Redesigning a minibinder for a peptidase inhibitor family I36 protein

The target is a peptidase inhibitor family I36 protein from Streptosporangiaceae.

Target sequence: MNRFTRWAALTAAAVTVSTGLAMPASAATAPATQATTARDGFVCPLIAAVCAFSQPGGVGRRVILVNGRARIVPPLRSAANNSAEFWCFYSEPGFRGERREVSAGETVEDFGFAVNSAKPGLCSEQ

Starting minibinder sequence: MSPEMDRLFEEFTNILIAKQAFVAQGKKGAEAEAIIASYIQQMKEVLKEMEKYLDEENKKLYLFFKNIVEKMQ

All structures and outcomes here are computed predictions, with no affinity measurements behind them.

The first round makes two substitutions in the binder, Gln42Asn and Leu61Gln. Gln42, in helix 2, has no lasting contact with the target, while Leu61, in helix 3, rests against target Ile64 and Val66. The predicted effect is strongly negative, and the starting design remains the current lead. The variant cannot be placed reliably on the target. A polar amide probably suits those hydrophobic neighbors poorly, although the two substitutions are not tested separately.

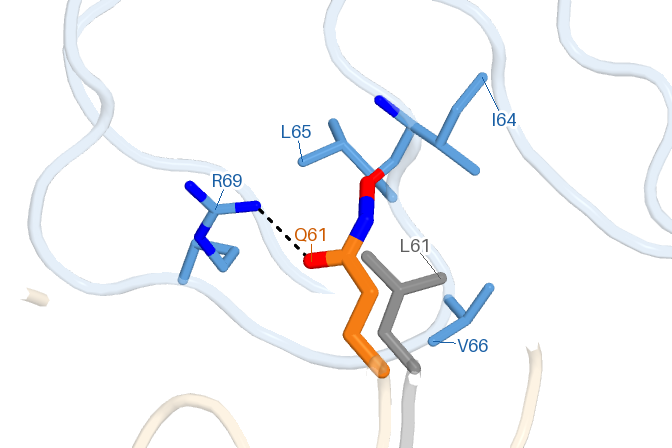
Leu61Gln, with the old side chain in gray, the new one in orange, and target Ile64, Leu65, Val66 and Arg69 in blue. Each close-up shows one of several predicted models, with close polar atoms joined by dashes; the text goes by what most predictions agree on, which may be fewer bonds.

Round 2 combines Phe9Asn in helix 1 with Ala34Leu in helix 2. Neither original residue touches the target consistently. The predicted effect is large and positive, so both substitutions enter the current lead. Asn9 forms a hydrogen bond to the backbone of target Ile64, while Leu34 makes no steady contact. The binder also shifts: Glu10 gains a salt bridge with target Arg61, Leu16 meets target Ile47, and Ile17 meets target Cys44. In exchange, Gln20 leaves target Pro45 and Phe64 leaves target Leu46. An amide can pair with exposed backbone as a phenyl ring cannot, which may explain the gain, but Leu34 could also contribute.

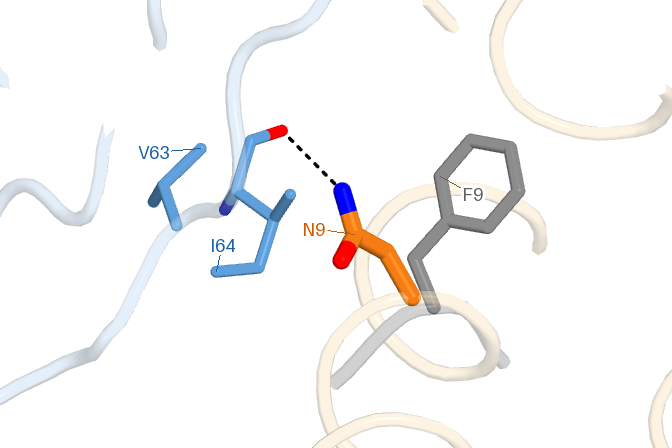
Phe9Asn beside target Val63 and Ile64.

In round 3, Glu10Asp shortens the residue paired with target Arg61, and Phe64Asp replaces a helix 3 ring lying against target Ile47, Ala49 and Val66. The pair has a strongly negative predicted effect and is discarded. No dependable binding arrangement emerges. Burying a carboxylate in a hydrophobic patch is usually costly, and the shorter acid at position 10 may also struggle to reach its partner.

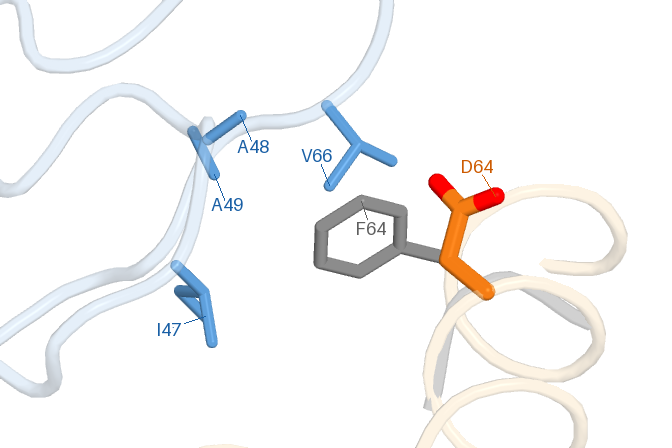
Phe64Asp laid onto the current lead's pose, with target Ile47, Ala48, Ala49 and Val66.

Round 4 tries Glu10Lys and Lys60Leu. Glu10 makes the salt bridge to target Arg61, and Lys60, in helix 3, leans on target Asn67. The predicted effect is sharply negative, leaving the lead unchanged and the variant's placement uncertain. Lys10 would plausibly repel the arginine, while Leu60 offers no polar group to the asparagine. Either or both could be responsible.

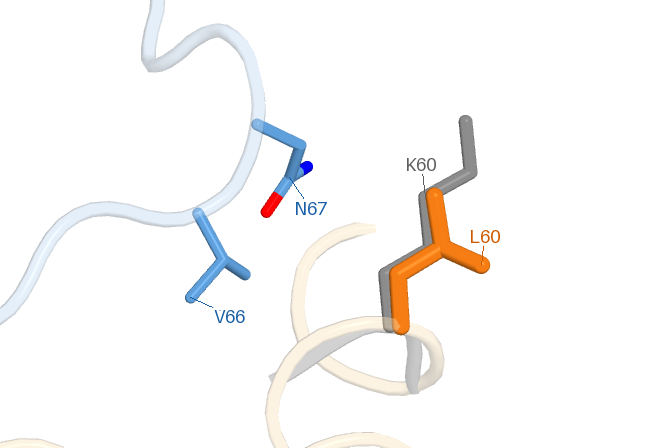
Lys60Leu superimposed on the current lead's pose, near target Val66 and Asn67.

Round 5 makes the single substitution Asp6Glu, at a helix 1 position that forms a salt bridge with target Arg69. The predicted effect is negative, and Asp6 stays. Glu6 only grazes target Arg61, Arg69 and Val73. Since the charge is preserved, the likely difficulty is geometric: an extra methylene moves the carboxylate out of position for the salt bridge.

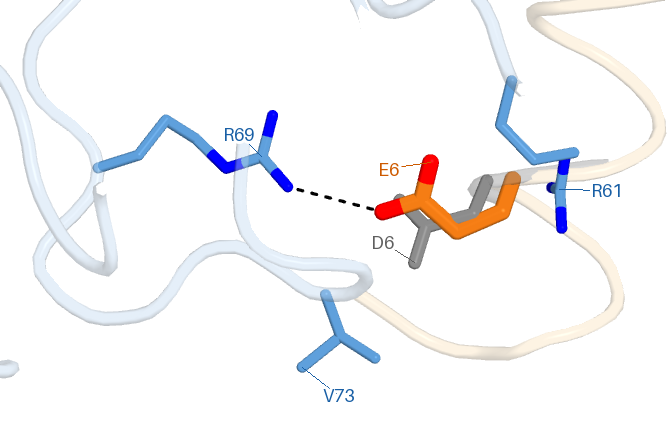
Asp6Glu with target Arg61, Arg69 and Val73.

Phe65Leu, in round 6, changes a helix 3 residue that sits against target Ile64. Its predicted effect is strongly negative, and it is set aside. The variant has no well-defined position on the target. Hydrophobic character alone seems insufficient here, and the larger, flat ring may be needed to fill the space or support the surrounding helices.

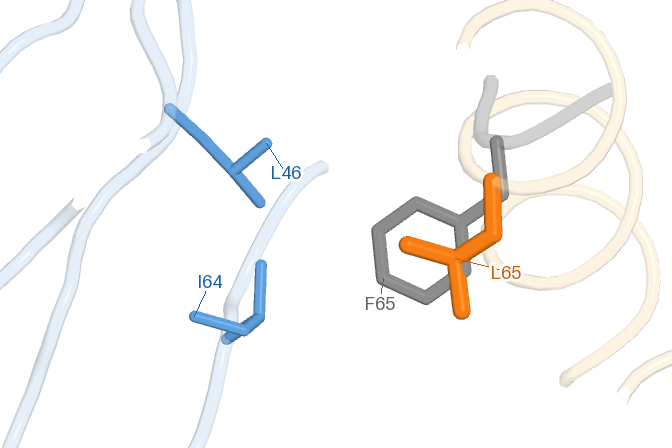
Phe65Leu near target Leu46 and Ile64.

Round 7 pairs Asn9Phe with Glu11Lys. Asn9 bonds to the backbone of target Ile64, whereas Glu11 has no regular partner on the target. A large negative effect is predicted, so the lead stands. Neither new residue makes steady contact, and the binder moves. Gln20 returns to target Pro45 and Leu61 to target Ile64, but Met1 and Asp6 lose target Arg69, and Thr13 loses target Ile64. With Leu34 still present, this supports a role for Asn9 in round 2, though Lys11 clouds the comparison.

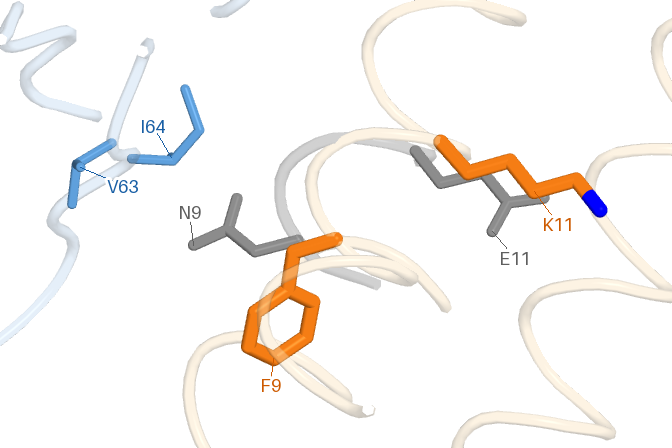
Asn9Phe and Glu11Lys, shown with target Val63 and Ile64.

In round 8, Lys60Met alone alters the side chain next to target Asn67. The predicted effect is strongly negative, and Lys60 is retained. No reliable complex is modelled. Methionine is long and flexible like lysine but uncharged, so the amino group may matter, a reading that also fits Leu60 in round 4. The simple packing contact does not explain so large a loss.

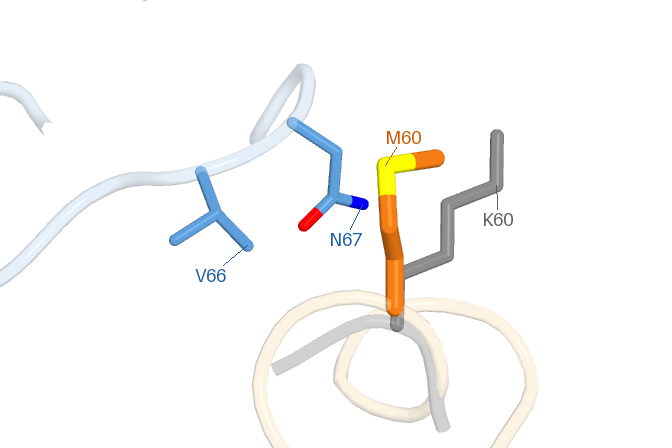
Lys60Met laid onto the current lead's pose, beside target Val66 and Asn67.

Round 9 introduces Asn14Gln and Lys44Leu. Asn14, in helix 1, hydrogen-bonds to target Arg62, while Lys44, in helix 2, has no stable target contact. Together they have a strongly negative predicted effect, and neither is kept. Gln14 merely brushes the arginine, and Leu44 finds no partner. As the binder shifts, Asp6 switches from target Arg69 to Arg61, and Glu10 from target Arg61 to Arg62. Met1 loses its contact, and Gln20 bonds to the backbone of target Pro45. The longer amide may upset the alignment of helix 1, though an effect of Leu44 cannot be excluded.

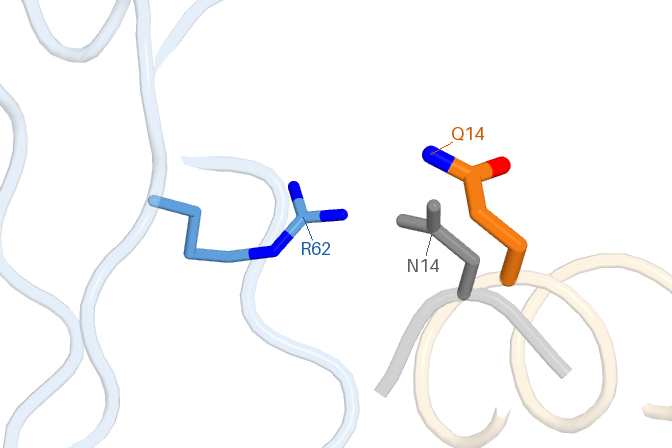
Asn14Gln next to target Arg62.

Round 10 tests Glu10Tyr, replacing the acid paired with target Arg61. The predicted effect is large and negative, and the lead is unchanged. The variant settles into no convincing orientation. Tyrosine adds bulk and cannot form the salt bridge. Alongside the aspartate and lysine variants, this suggests that position 10 needs both negative charge and sufficient reach.

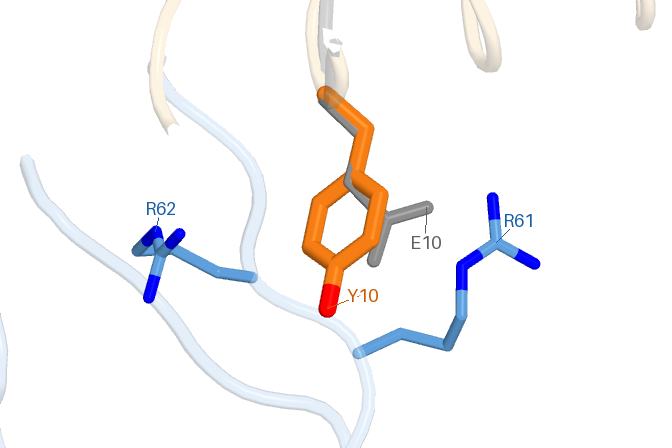
Glu10Tyr superimposed on the current lead's pose, with target Arg61 and Arg62.

Round 11 brings Asn14Asp together with Ile68Gln. Asn14 hydrogen-bonds to target Arg62, and Ile68, in helix 3, touches target Ile47. Here the predicted effect is positive, and the variant becomes the current lead. Asp14 forms a salt bridge with the same arginine, while Gln68 preserves the contact with target Ile47. Adding a complementary charge without lengthening the side chain is a plausible source of the gain, but Gln68 may share the credit.

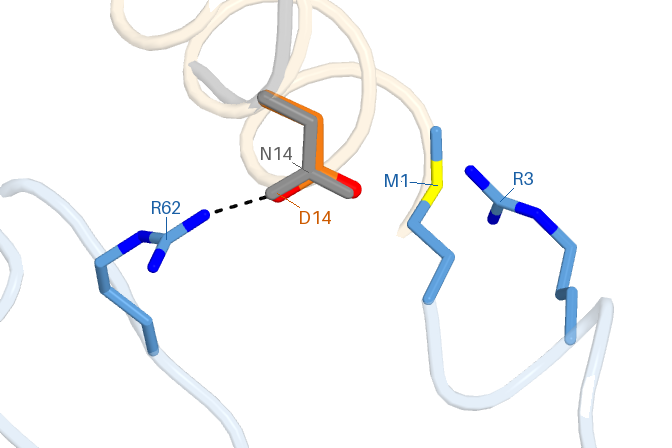
Asn14Asp with target Met1, Arg3 and Arg62.

In round 12, Met1Glu changes the binder's first residue, which lies in a loop against target Arg69. The predicted effect is essentially neutral, and the lead keeps Met1. Glu1 rests against the same arginine without forming a salt bridge. An opposite charge may add little at a chain end, where mobility can prevent a stable pairing.

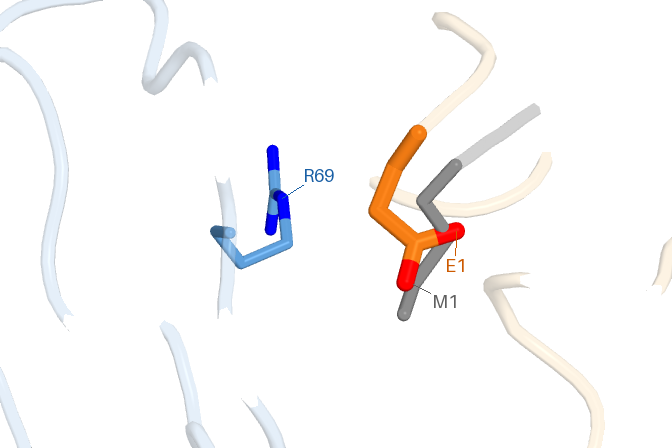
Met1Glu beside target Arg69.

Round 13 repeats Met1Glu and adds Leu61Trp. In the current lead, Met1 contacts target Arg69 and Leu61 contacts target Val66. This combination has a strongly negative predicted effect and is dropped. Its binding arrangement is unresolved. Because Met1Glu alone changes little, tryptophan is the likely cause, perhaps because its indole is too large for the space that leucine occupies.

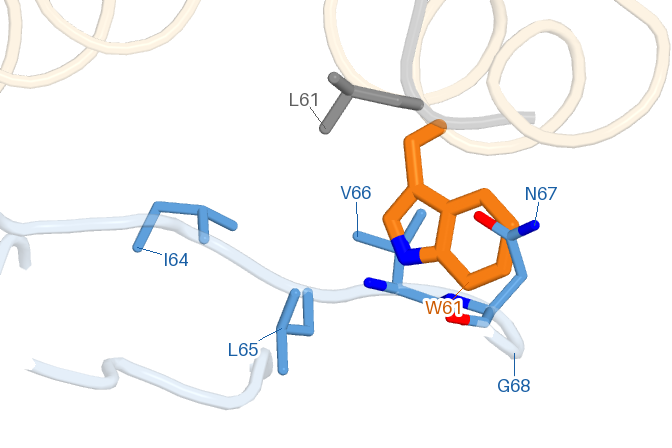
Leu61Trp laid onto the current lead's pose, along target Ile64 through Gly68.

Asp6Gln and Leu61Ile make up round 14. Asp6 pairs with target Arg69, and Leu61 sits against target Val66. The predicted effect is again strongly negative, so both original residues stay. No trustworthy placement is found. Gln6 lacks the charge for a salt bridge, and isoleucine branches closer to the backbone than leucine, which may disturb packing. Their contributions cannot be separated.

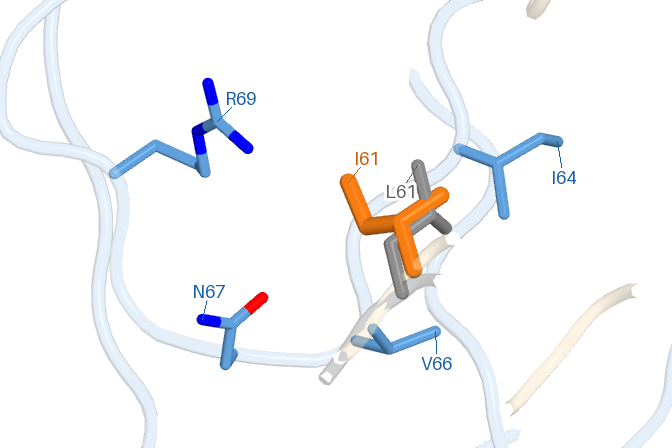
Leu61Ile with target Ile64, Val66, Asn67 and Arg69.

Round 15 combines Asp14Glu, at the salt bridge to target Arg62, with Phe65Met, at the contact with target Ile64. A large negative effect is predicted, and the lead holds. Glu14 scarcely contacts the arginine, and Met65 lies against target Leu46 instead. Leu16, Gln20 and Leu61 gain contacts with target Leu46, Pro45 and Ile64, respectively, but Met1 and Asp6 lose target Arg69 and Asn9 loses its backbone hydrogen bond. Both substitutions are plausible causes, since one echoes the lengthening in round 9 and the other the ring removal in round 6.

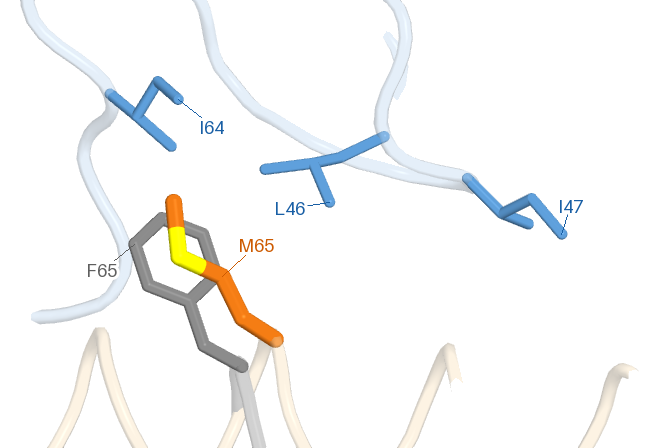
Phe65Met near target Leu46, Ile47 and Ile64.

Round 16 makes Leu16Asp and Phe65Pro. Leu16, in helix 1, nestles against target Pro45 and Ile47, and Phe65 against target Ile64. The predicted effect is strongly negative, and neither substitution goes forward. The variant lacks a credible bound position. Aspartate brings charge to a nonpolar surface, while proline removes the aromatic ring and may distort helix 3, so either could account for the loss.

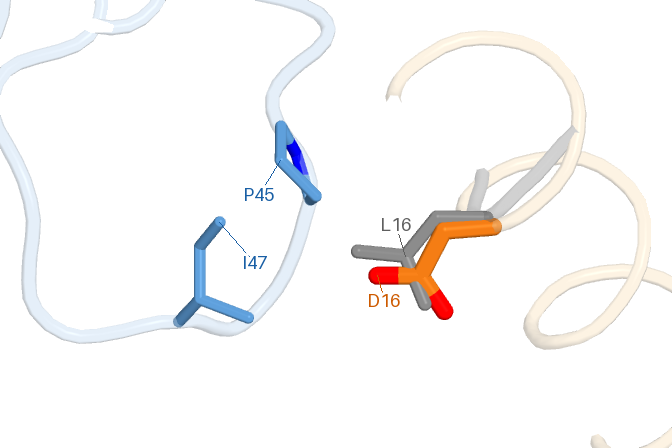
Leu16Asp superimposed on the current lead's pose, with target Pro45 and Ile47.

In round 17, Thr13Ser removes a methyl group from a helix 1 residue touching target Pro45, Arg62 and Ile64. The predicted effect is positive, and Ser13 joins the current lead. Serine keeps the contacts with target Pro45 and Ile64 and hydrogen-bonds to target Arg62. Nearby, Asn9 now fits against target Val63 and Ile64, and Glu10 bonds to the backbone of target Arg62, although Ile17 loses touch with that arginine. The smaller side chain probably lets the helix sit more closely against the target strand.

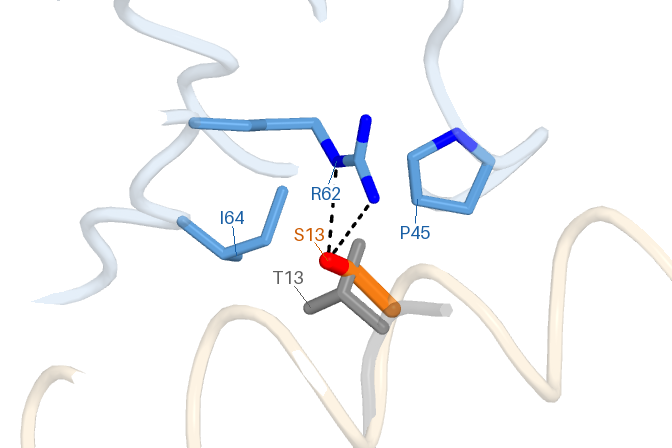
Thr13Ser among target Pro45, Arg62 and Ile64.

Round 18 joins Glu10Asp with Leu61Ala. Glu10 now lies along target Arg61, forms a salt bridge with it and bonds to the backbone of target Arg62, while Leu61 touches target Val66. The predicted effect is sharply negative, and the variant is rejected. Neither shortened residue holds a steady contact. The binder shifts, separating Asn9 from target Val63 and costing Ser13 its hydrogen bond and its contact with target Ile64. Lost reach at either position, or both, is the likely explanation.

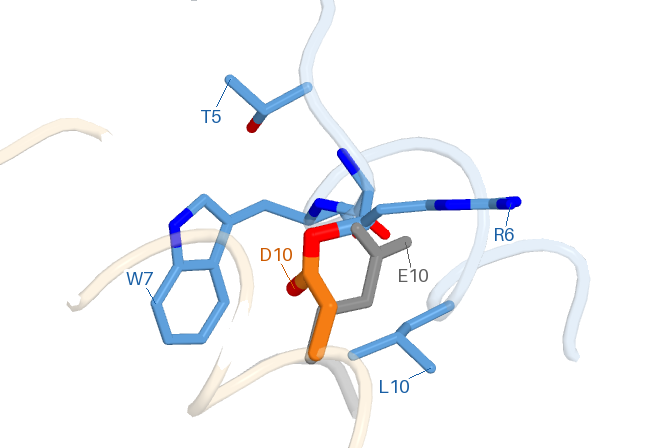
Glu10Asp with the earlier binder laid onto the new pose, showing target Thr5, Arg6, Trp7 and Leu10.

Round 19 tries Glu57Tyr in a binder loop. Glu57 hydrogen-bonds through its own backbone to target Asn67 and also bonds to the backbone of target Ala70. The predicted effect is about neutral, so Glu57 remains. Tyr57 instead lies against target Asn67, Gly68 and Arg69, and this packing may roughly compensate for the lost hydrogen bonds.

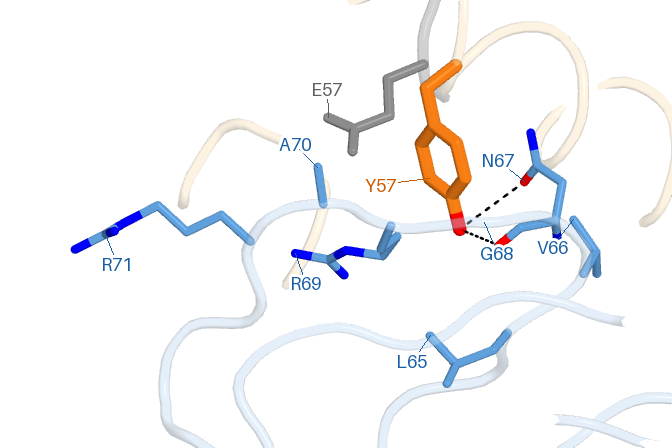
Glu57Tyr alongside target Leu65 through Arg71.

The best design overall is the lead from round 17, carrying Phe9Asn, Thr13Ser, Asn14Asp, Ala34Leu and Ile68Gln. Relative to the start, their combined predicted effect is strongly positive, and the interface is modelled with confidence.

Final minibinder sequence: MSPEMDRLNEEFSDILIAKQAFVAQGKKGAEAELIIASYIQQMKEVLKEMEKYLDEENKKLYLFFKNQVEKMQ

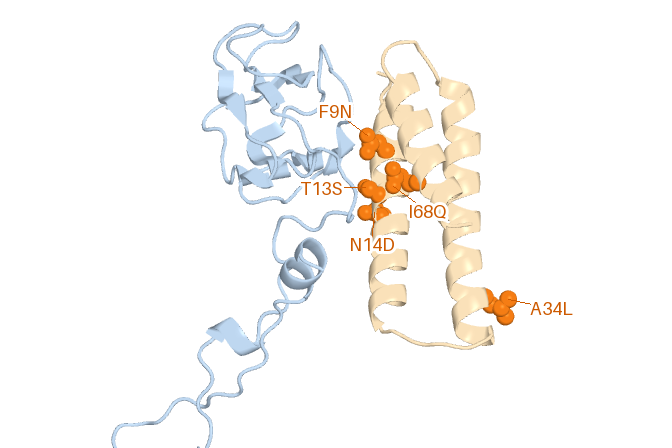
The whole final complex, with the target in pale blue, the binder in pale orange and the side chains that differ from the start as orange spheres.

For this target, the predictions favor a binder whose first helix presents acids of particular lengths: Asp6 for target Arg69, Glu10 for target Arg61 and Asp14 for target Arg62. Between them, small polar residues suit the target strand, with Asn9 bonding to the backbone of target Ile64 and Ser13 to target Arg62. Farther along, hydrophobic Leu16 and Ile17 cover the target loop around Pro45, and Gln20 bonds to the backbone of target Leu46.

On helix 3, the predictions favor Leu61 against target Val66, aromatic Phe64 over target Ile47, Ala49 and Val66, aromatic Phe65 against target Ile64, and charged Lys60 beside target Asn67. Binder position 68 accepts glutamine, and loop positions 1 and 57 tolerate the alternatives tried. The changes to avoid are removing or resizing the helix 1 interface acids, placing polar or charged groups at binder positions 16, 61 or 64, reshaping Leu61, and giving up the ring of Phe65 or the charge of Lys60. The preferences at positions 6, 10, 13, 60 and 65 have support from single substitutions, while the others are less certain because they rest on paired changes or modelled contacts alone.